Substitutions in a minibinder against an actinomycete Yqey-like protein

A tyrosine stands out on one helix of the Yqey-like protein from Actinomycetes, amid aliphatic and charged side chains. This surface is the target of an 85-residue helical minibinder. All structures and binding effects described here are computational predictions, not experimental measurements.

Target sequence: MSTEPSTDRPPLRDRLRAALSVAMKSRDRQAVTALRATLGAIDNAEAVDVGDHRAGSVESSAVGLGAAEVARRELTETDIEQIVRAEIADRHKVAEEYEALNRAEHADDLRAQARTLTELL

Starting binder: MKSKEARKAAKKLGKEFEKAAKKYKIKLLKNIIEENKDDFLGESGDPDHALVASRRGMRILKEEGADEALKKAEKLRKELLEKLK

Co-folded model of the target and the binder:
């Protein structure tokens, strides 16, 4: 039922999970924060795509969740990569906001988070 | 520079997202608020995390066409940034 991985390396979602385990063992707080948030974003996107469509459109049907799951569209590797790239961009944007506030240490924390994610692409 | 006022601003922002998620029945936004509940709505919330998570929340509001809620969230996020100066 799951999508087969590409020929050359593990799927991105699996790489994120493995990195989270390493970051937790090494007590890398910024990496843990970034990886948890990103895996959560992927999980949230998957739950909407598989179980429910957009809330405004799906709830008109009496068929319910089971019928939507019969369609069985899973997130593609490209979908997951797009989510990760959005998380990277958000962190760079917040870092820029902290630089404008002269909060360089906070900006560096967000950049470290973004770097953790970028290295896994 | 982090203040009680920044945490109050983060709470206002989180409540606006929660209100919008209920009004427009946006499950993805509801999940984001639930996932980040302590940072938006808790006493020990981290404004840094609220800043990051709110970008995703605003992107969802834009994609869902929830323009009124998006404008409110943008204003509240600017207030949060002002309190972090």
């Amino acid at each position: 039922m799951s999508t087969e991985p590409s020929t050359d390396r593990p799927p991105l979602r699996d790489r994120l999970r493995a990195a989270l385990s390493v970051a937790m063992k090494s007590r890398d707080r910024q990496a843990v924060t970034a990886l948890r948030a990103t895996l959560g974003a992927i999980d949230n996107a998957e739950a909407v795509d598989v179980g429910d469509h957009r809330a405004g459109s799906v709830e008109s049907s009496a068929v319910g969740l089971g019928a939507a799951e019969v369609a069985r569209r899973e997130l593609t590797e490209t979908d997951i990569e797009q989510i990760v790239r959005a998380e990277i961009a958000d962190r760079h944007k917040v870092a820029e906001e902290y630089e404008a506030l002269n909060r360089a240490e906070h900006a560096d924390d967000l950049r470290a988070q973004a770097r953790t994610l970028t290295e896994l692409l | 520079m982090k203040s009680k006022e920044a945490r109050k601003a983060a709470k206002k922002l989180g409540k606006e997202f929660e209100k919008a998620a209920k009004k427009y029945k946006i499950k993805l936004l509801k999940n984001i608020i639930e996932e980040n509940k302590d940072d938006f709505l808790g006493e020990s919330g981290d404004p840094d995390h609220a800043l990051v998570a709110s970008r995703r929340g605003m992107r969802i509001l834009k994609e869902e066409g929830a323009d009124e809620a998006l404008k409110k969230a943008e204003k509240l996020r600017k207030e949060l940034l002002e309190k972090l100066k």

Each design is made from, and compared with, the baseline, meaning the best binder so far. Substitutions always refer to the binder.

The first design, with V52K, R56H and E63A in helix 3, is expected to be a weaker binder. Binder R56 lies against target A41 and forms a salt bridge with target E87, which histidine only grazes. Losing that charge pair may contribute, although position 52 also trades target R91 for L110. Position 63 has no steady contact either way.

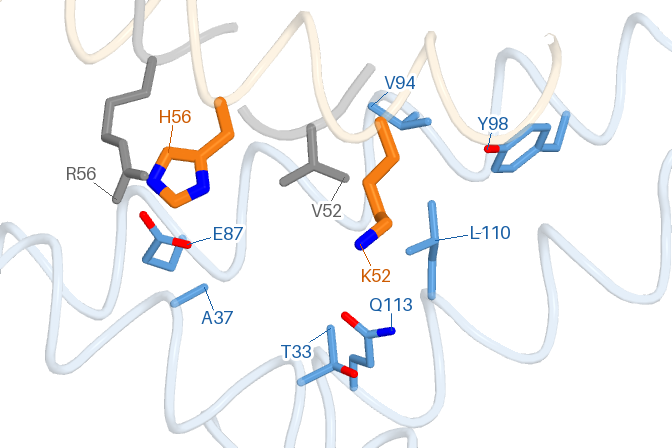
V52K and R56H near target E87, V94 and L110, with old side chains gray, new ones orange and target residues blue. These views use one predicted model apiece and draw its polar contacts as dashes; only those that persist from model to model count as bonds in the text.

Pairing E35Q with R56W is expected to reduce affinity greatly. In helix 2, glutamine loses the glutamate's hydrogen bond to target N44. Tryptophan covers target G40 and A41 but cannot form a salt bridge with target E87, which pairs with binder R59 instead.

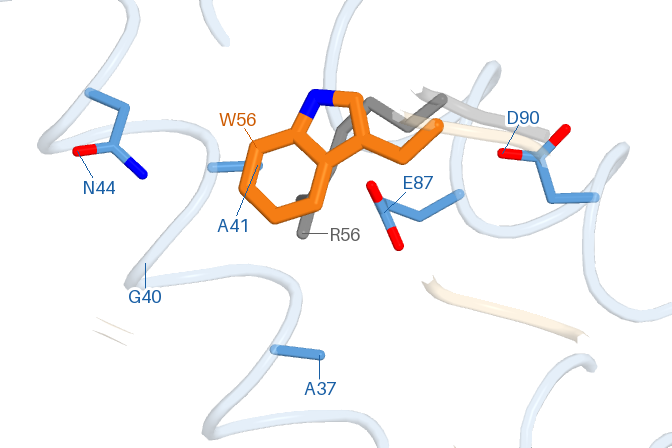
R56W beside target G40, A41 and E87.

With K25L, E63M and K85T, the design is expected to bind more weakly. Positions 25 and 63 make no lasting contact, while the terminal threonine still touches target L101 and adds a backbone hydrogen bond to target R103. These contacts do not explain the decline.

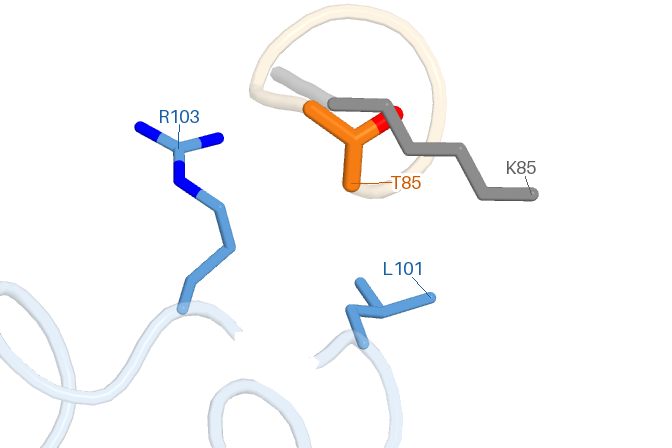
K85T near target L101 and R103, with the old binder laid onto the new pose.

K27W and R59N together are expected to give a much weaker binder. In the baseline, binder K27 rests on target V48 and binder R59 pairs with target D90. Short, neutral asparagine cannot supply that salt bridge, but the variant has no reliable placement, so its contacts are unknown.

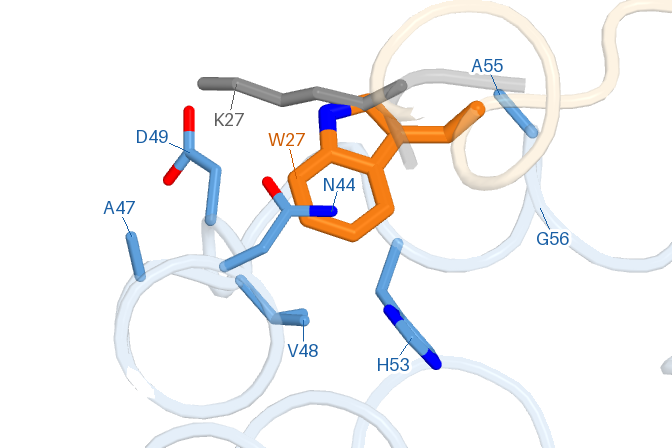
K27W near target N44, A47 and V48.

Introducing M1Y and L51Y is expected to reduce affinity sharply. Binder L51, in helix 3, nestles against target V94 and Y98. Tyrosine there exchanges the Y98 contact for a hydrogen bond to target E97, which loses binder R77 and L81 as partners. Leucine may simply fit this nonpolar patch better. Position 1 loses only a faint contact with target R103.

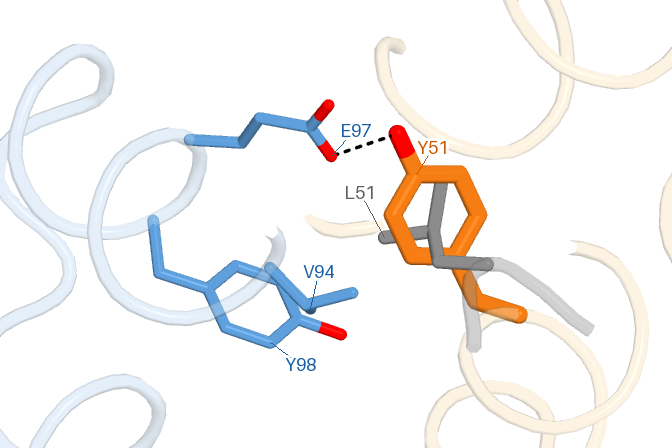
L51Y with target V94, E97 and Y98.

The design carrying D48T and L81N is expected to be a far weaker binder. It replaces a helix 3 aspartate that hydrogen-bonds to target Y98 and a helix 4 leucine that leans on target E97. Either loss could matter, and the new complex is too uncertain to interpret.

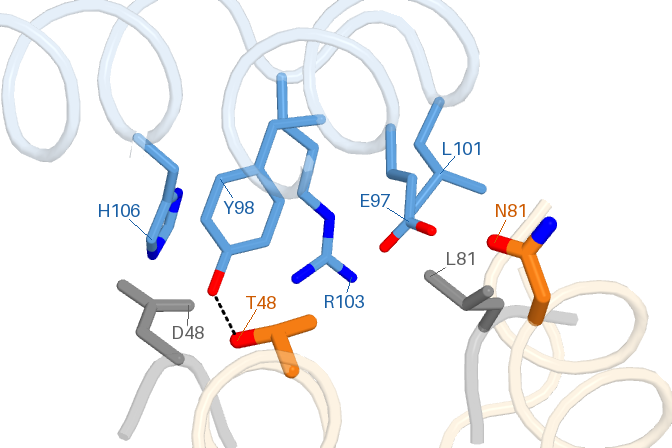
D48T and L81N near target E97, Y98 and H106.

Combining L28F, E35I and L51A is expected to lower affinity substantially. Phenylalanine keeps the contact with target V48 but not N44, and isoleucine cannot replace the hydrogen bond to N44. Alanine scarcely reaches target V94 and Y98. Looser contact along both helices 2 and 3 probably accounts for the loss.

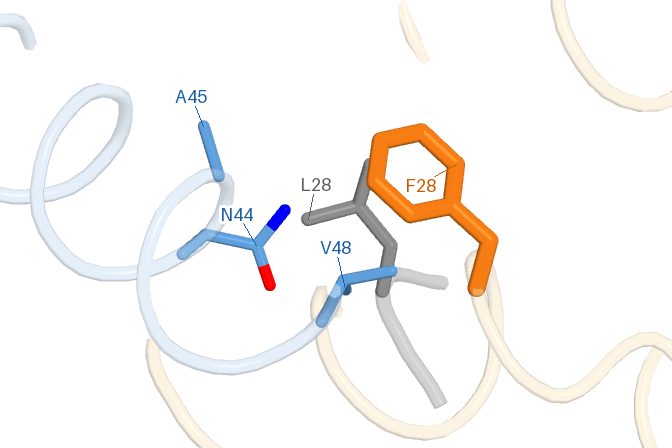
L28F beside target N44, A45 and V48.

N31H, D48S and L51Y are expected to make a much weaker binder. The original residues touch target N44, V94 and Y98, whereas the variant cannot be positioned with confidence. Two binder partners of Y98 change at once, which may be the cause.

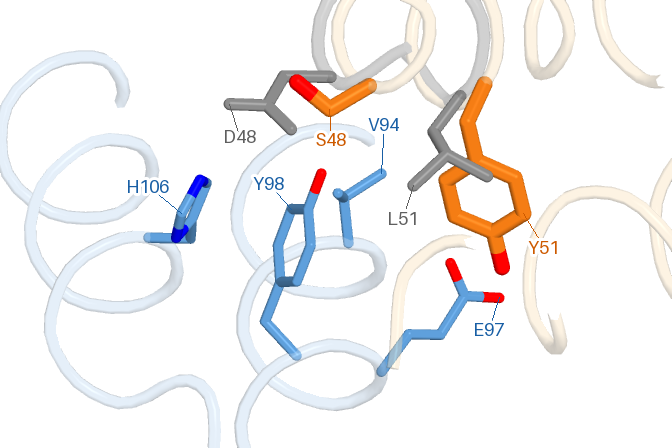
D48S and L51Y near target V94 and Y98, with the variant laid onto the baseline pose.

For I26A, E35A and R55K, affinity is expected to fall steeply. Lysine pairs with target E97, whereas the arginine paired with target D90. The binder shifts, and helix 2 loses its hold on target N44 and V48, including the hydrogen bond from position 35. Loop position 26 has no stable contact before or after.

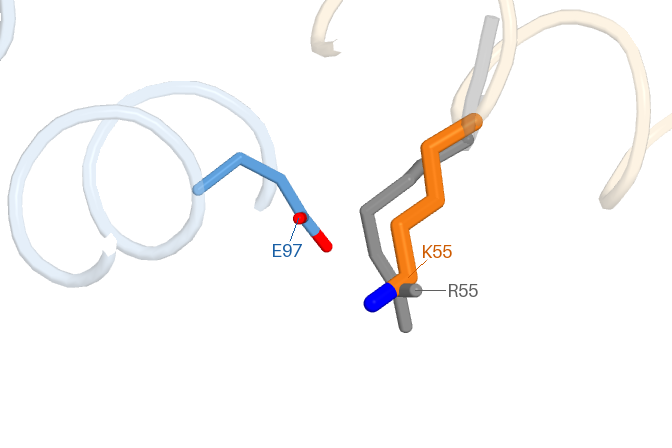
R55K and target E97, with the old binder laid onto the new pose.

The design with I32E and H49K is expected to be a stronger binder, and it replaces the starting sequence as the baseline. In helix 2, isoleucine only brushes target N44, but glutamate sits against it and accepts a hydrogen bond, a natural match for an amide. In helix 3, lysine reaches target T33, where histidine only skims target A37. Binder R59 also gains a salt bridge with target E87. The two substitutions' contributions cannot be separated.

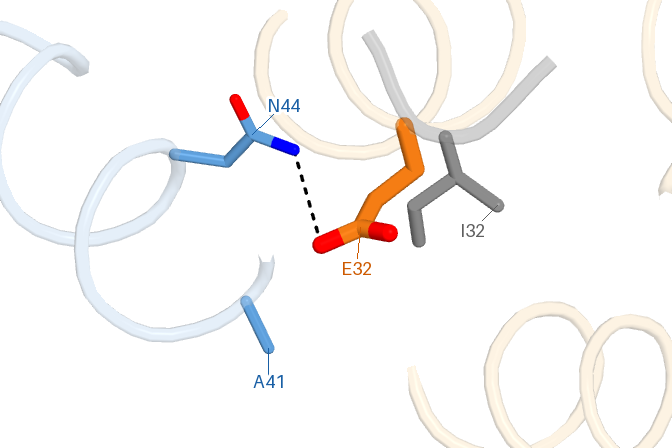
I32E beside target A41 and N44.

On this baseline, D48L with K85M is expected to reduce affinity greatly. Binder D48 here hydrogen-bonds to target Y98 and H106 and touches target L110, while binder K85 lies on target L101. No dependable arrangement emerges for the variant, perhaps because a leucine side chain cannot make hydrogen bonds.

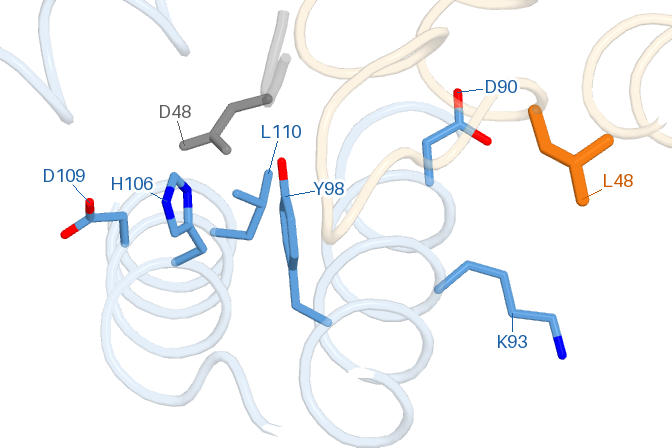
D48L near target Y98, H106 and L110, with the variant laid onto the baseline pose.

L28G and E35R are expected to leave affinity about the same, and neither is kept. Glycine gives up leucine's packing against target N44 and V48 but makes a backbone hydrogen bond to N44. Binder E35 hardly contacts N44 in this baseline, and arginine finds a salt bridge with target D43. Gains and losses may cancel.

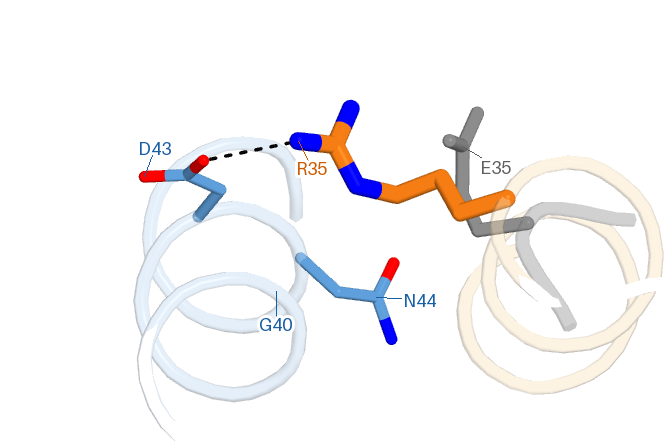
E35R with target G40, D43 and N44.

Together, A53F, G57A and R77Y are expected to enhance affinity greatly, and all three enter the baseline. In helix 4, tyrosine replaces a salt bridge to target E97 with a hydrogen bond and close packing. Binder R55 moves its salt bridge from target D90 to E97. Positions 53 and 57 make no steady target contact, though they might stabilize helix 3, since alanine favors helices more than glycine does. No single substitution can be credited.

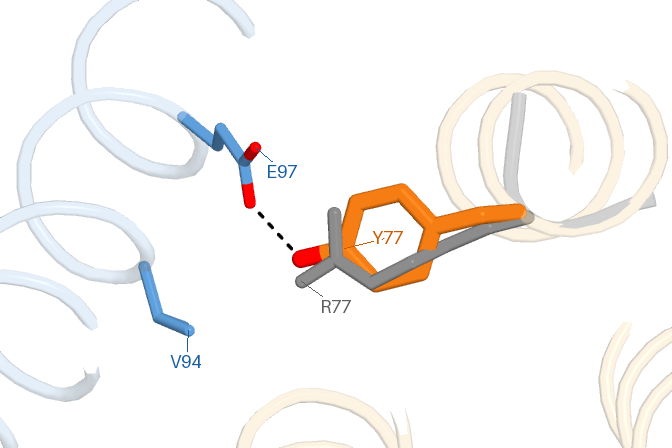
R77Y beside target V94 and E97.

A design bearing N31Q, E32I and L81I is expected to be a much weaker binder. Isoleucine at position 32 loses the hydrogen bond to target N44, and binder K27 leaves target V48. Position 31 remains marginal, while position 81 keeps target E97 and adds L101. The losses along helix 2 seem the likelier cause.

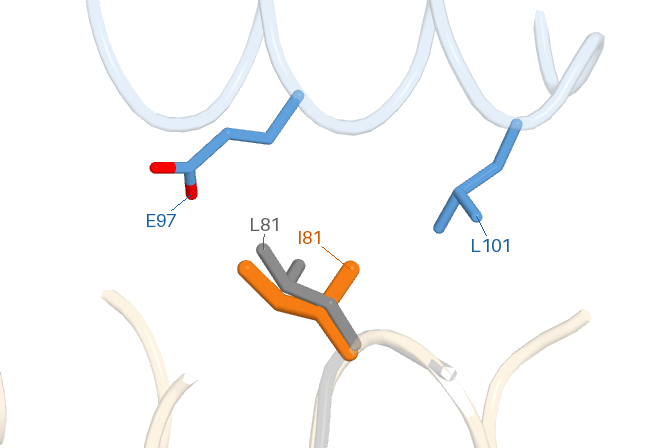
L81I with target E97 and L101.

D48P, R56I and E63N are expected to reduce affinity severely. They remove the side chain that bonds to target Y98 and H106 and a charge that pairs with target E87; position 63 has no regular partner to lose. Proline may also disturb the backbone, but the variant's placement is unresolved.

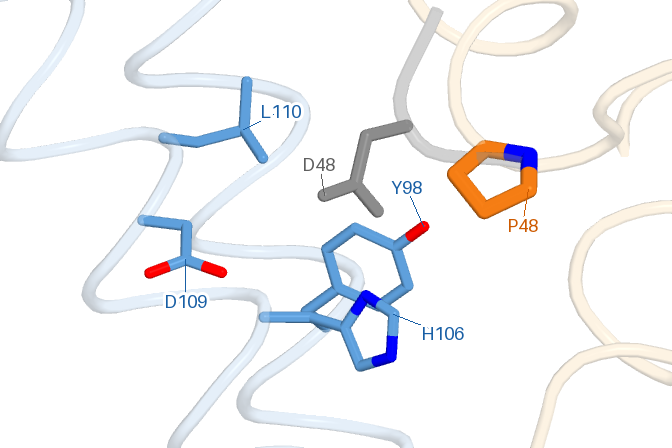
D48P near target Y98, H106 and D109, with the variant laid onto the baseline pose.

With E32L, L51R and Y77R, the binder is expected to be far weaker. The replaced residues engage target N44, the V94 and Y98 patch, and E97, respectively. The new contacts cannot be assigned reliably, although removing a hydrogen-bond acceptor and putting a charge on a nonpolar patch are both plausible costs.

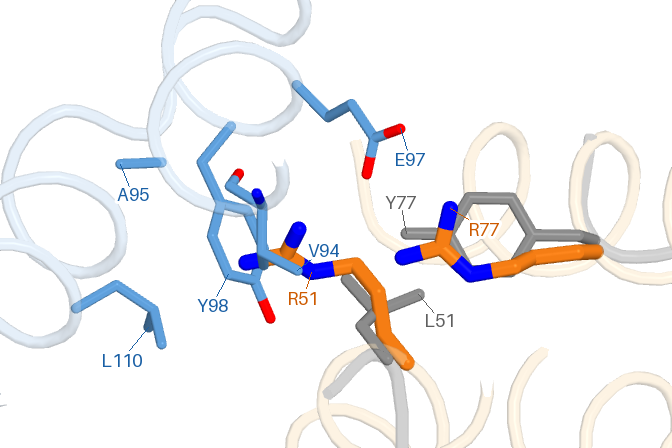
L51R and Y77R near target V94, E97 and Y98, with the variant laid onto the baseline pose.

The best design overall carries I32E, H49K, A53F, G57A and R77Y. Its interface is modelled with confidence, and it is expected to be a much stronger binder than the start.

Final binder: MKSKEARKAAKKLGKEFEKAAKKYKIKLLKNEIEENKDDFLGESGDPDKALVFSRRAMRILKEEGADEALKKAEKLYKELLEKLK

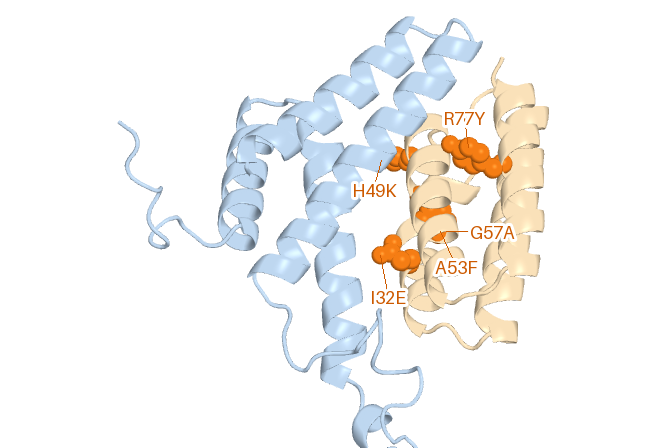
The final complex, with the target pale blue, the binder pale orange and side chains that differ from the start as orange spheres.

The predictions favor a binder that meets target Y98 with an aspartate at position 48, which also bonds to target H106, and a leucine at 51, which also covers target V94. They favor arginines at binder positions 55, 56 and 59, facing the target's acidic E87, D90 and E97. On the flanks, the preferred binder offers a glutamate at 32 to target N44, a lysine at 49 to target T33 and a tyrosine at 77 to target E97, with its own F53 and A57 outside the steady contacts.

Because substitutions come in groups, each preference is an inference. Binder positions 28 and 35 tolerate one joint change when E32 is present. The predictions disfavor replacing binder D48, exchanging L51 for a small, aromatic or charged residue, removing the interface arginines of helix 3, or returning position 32 to a nonpolar side chain.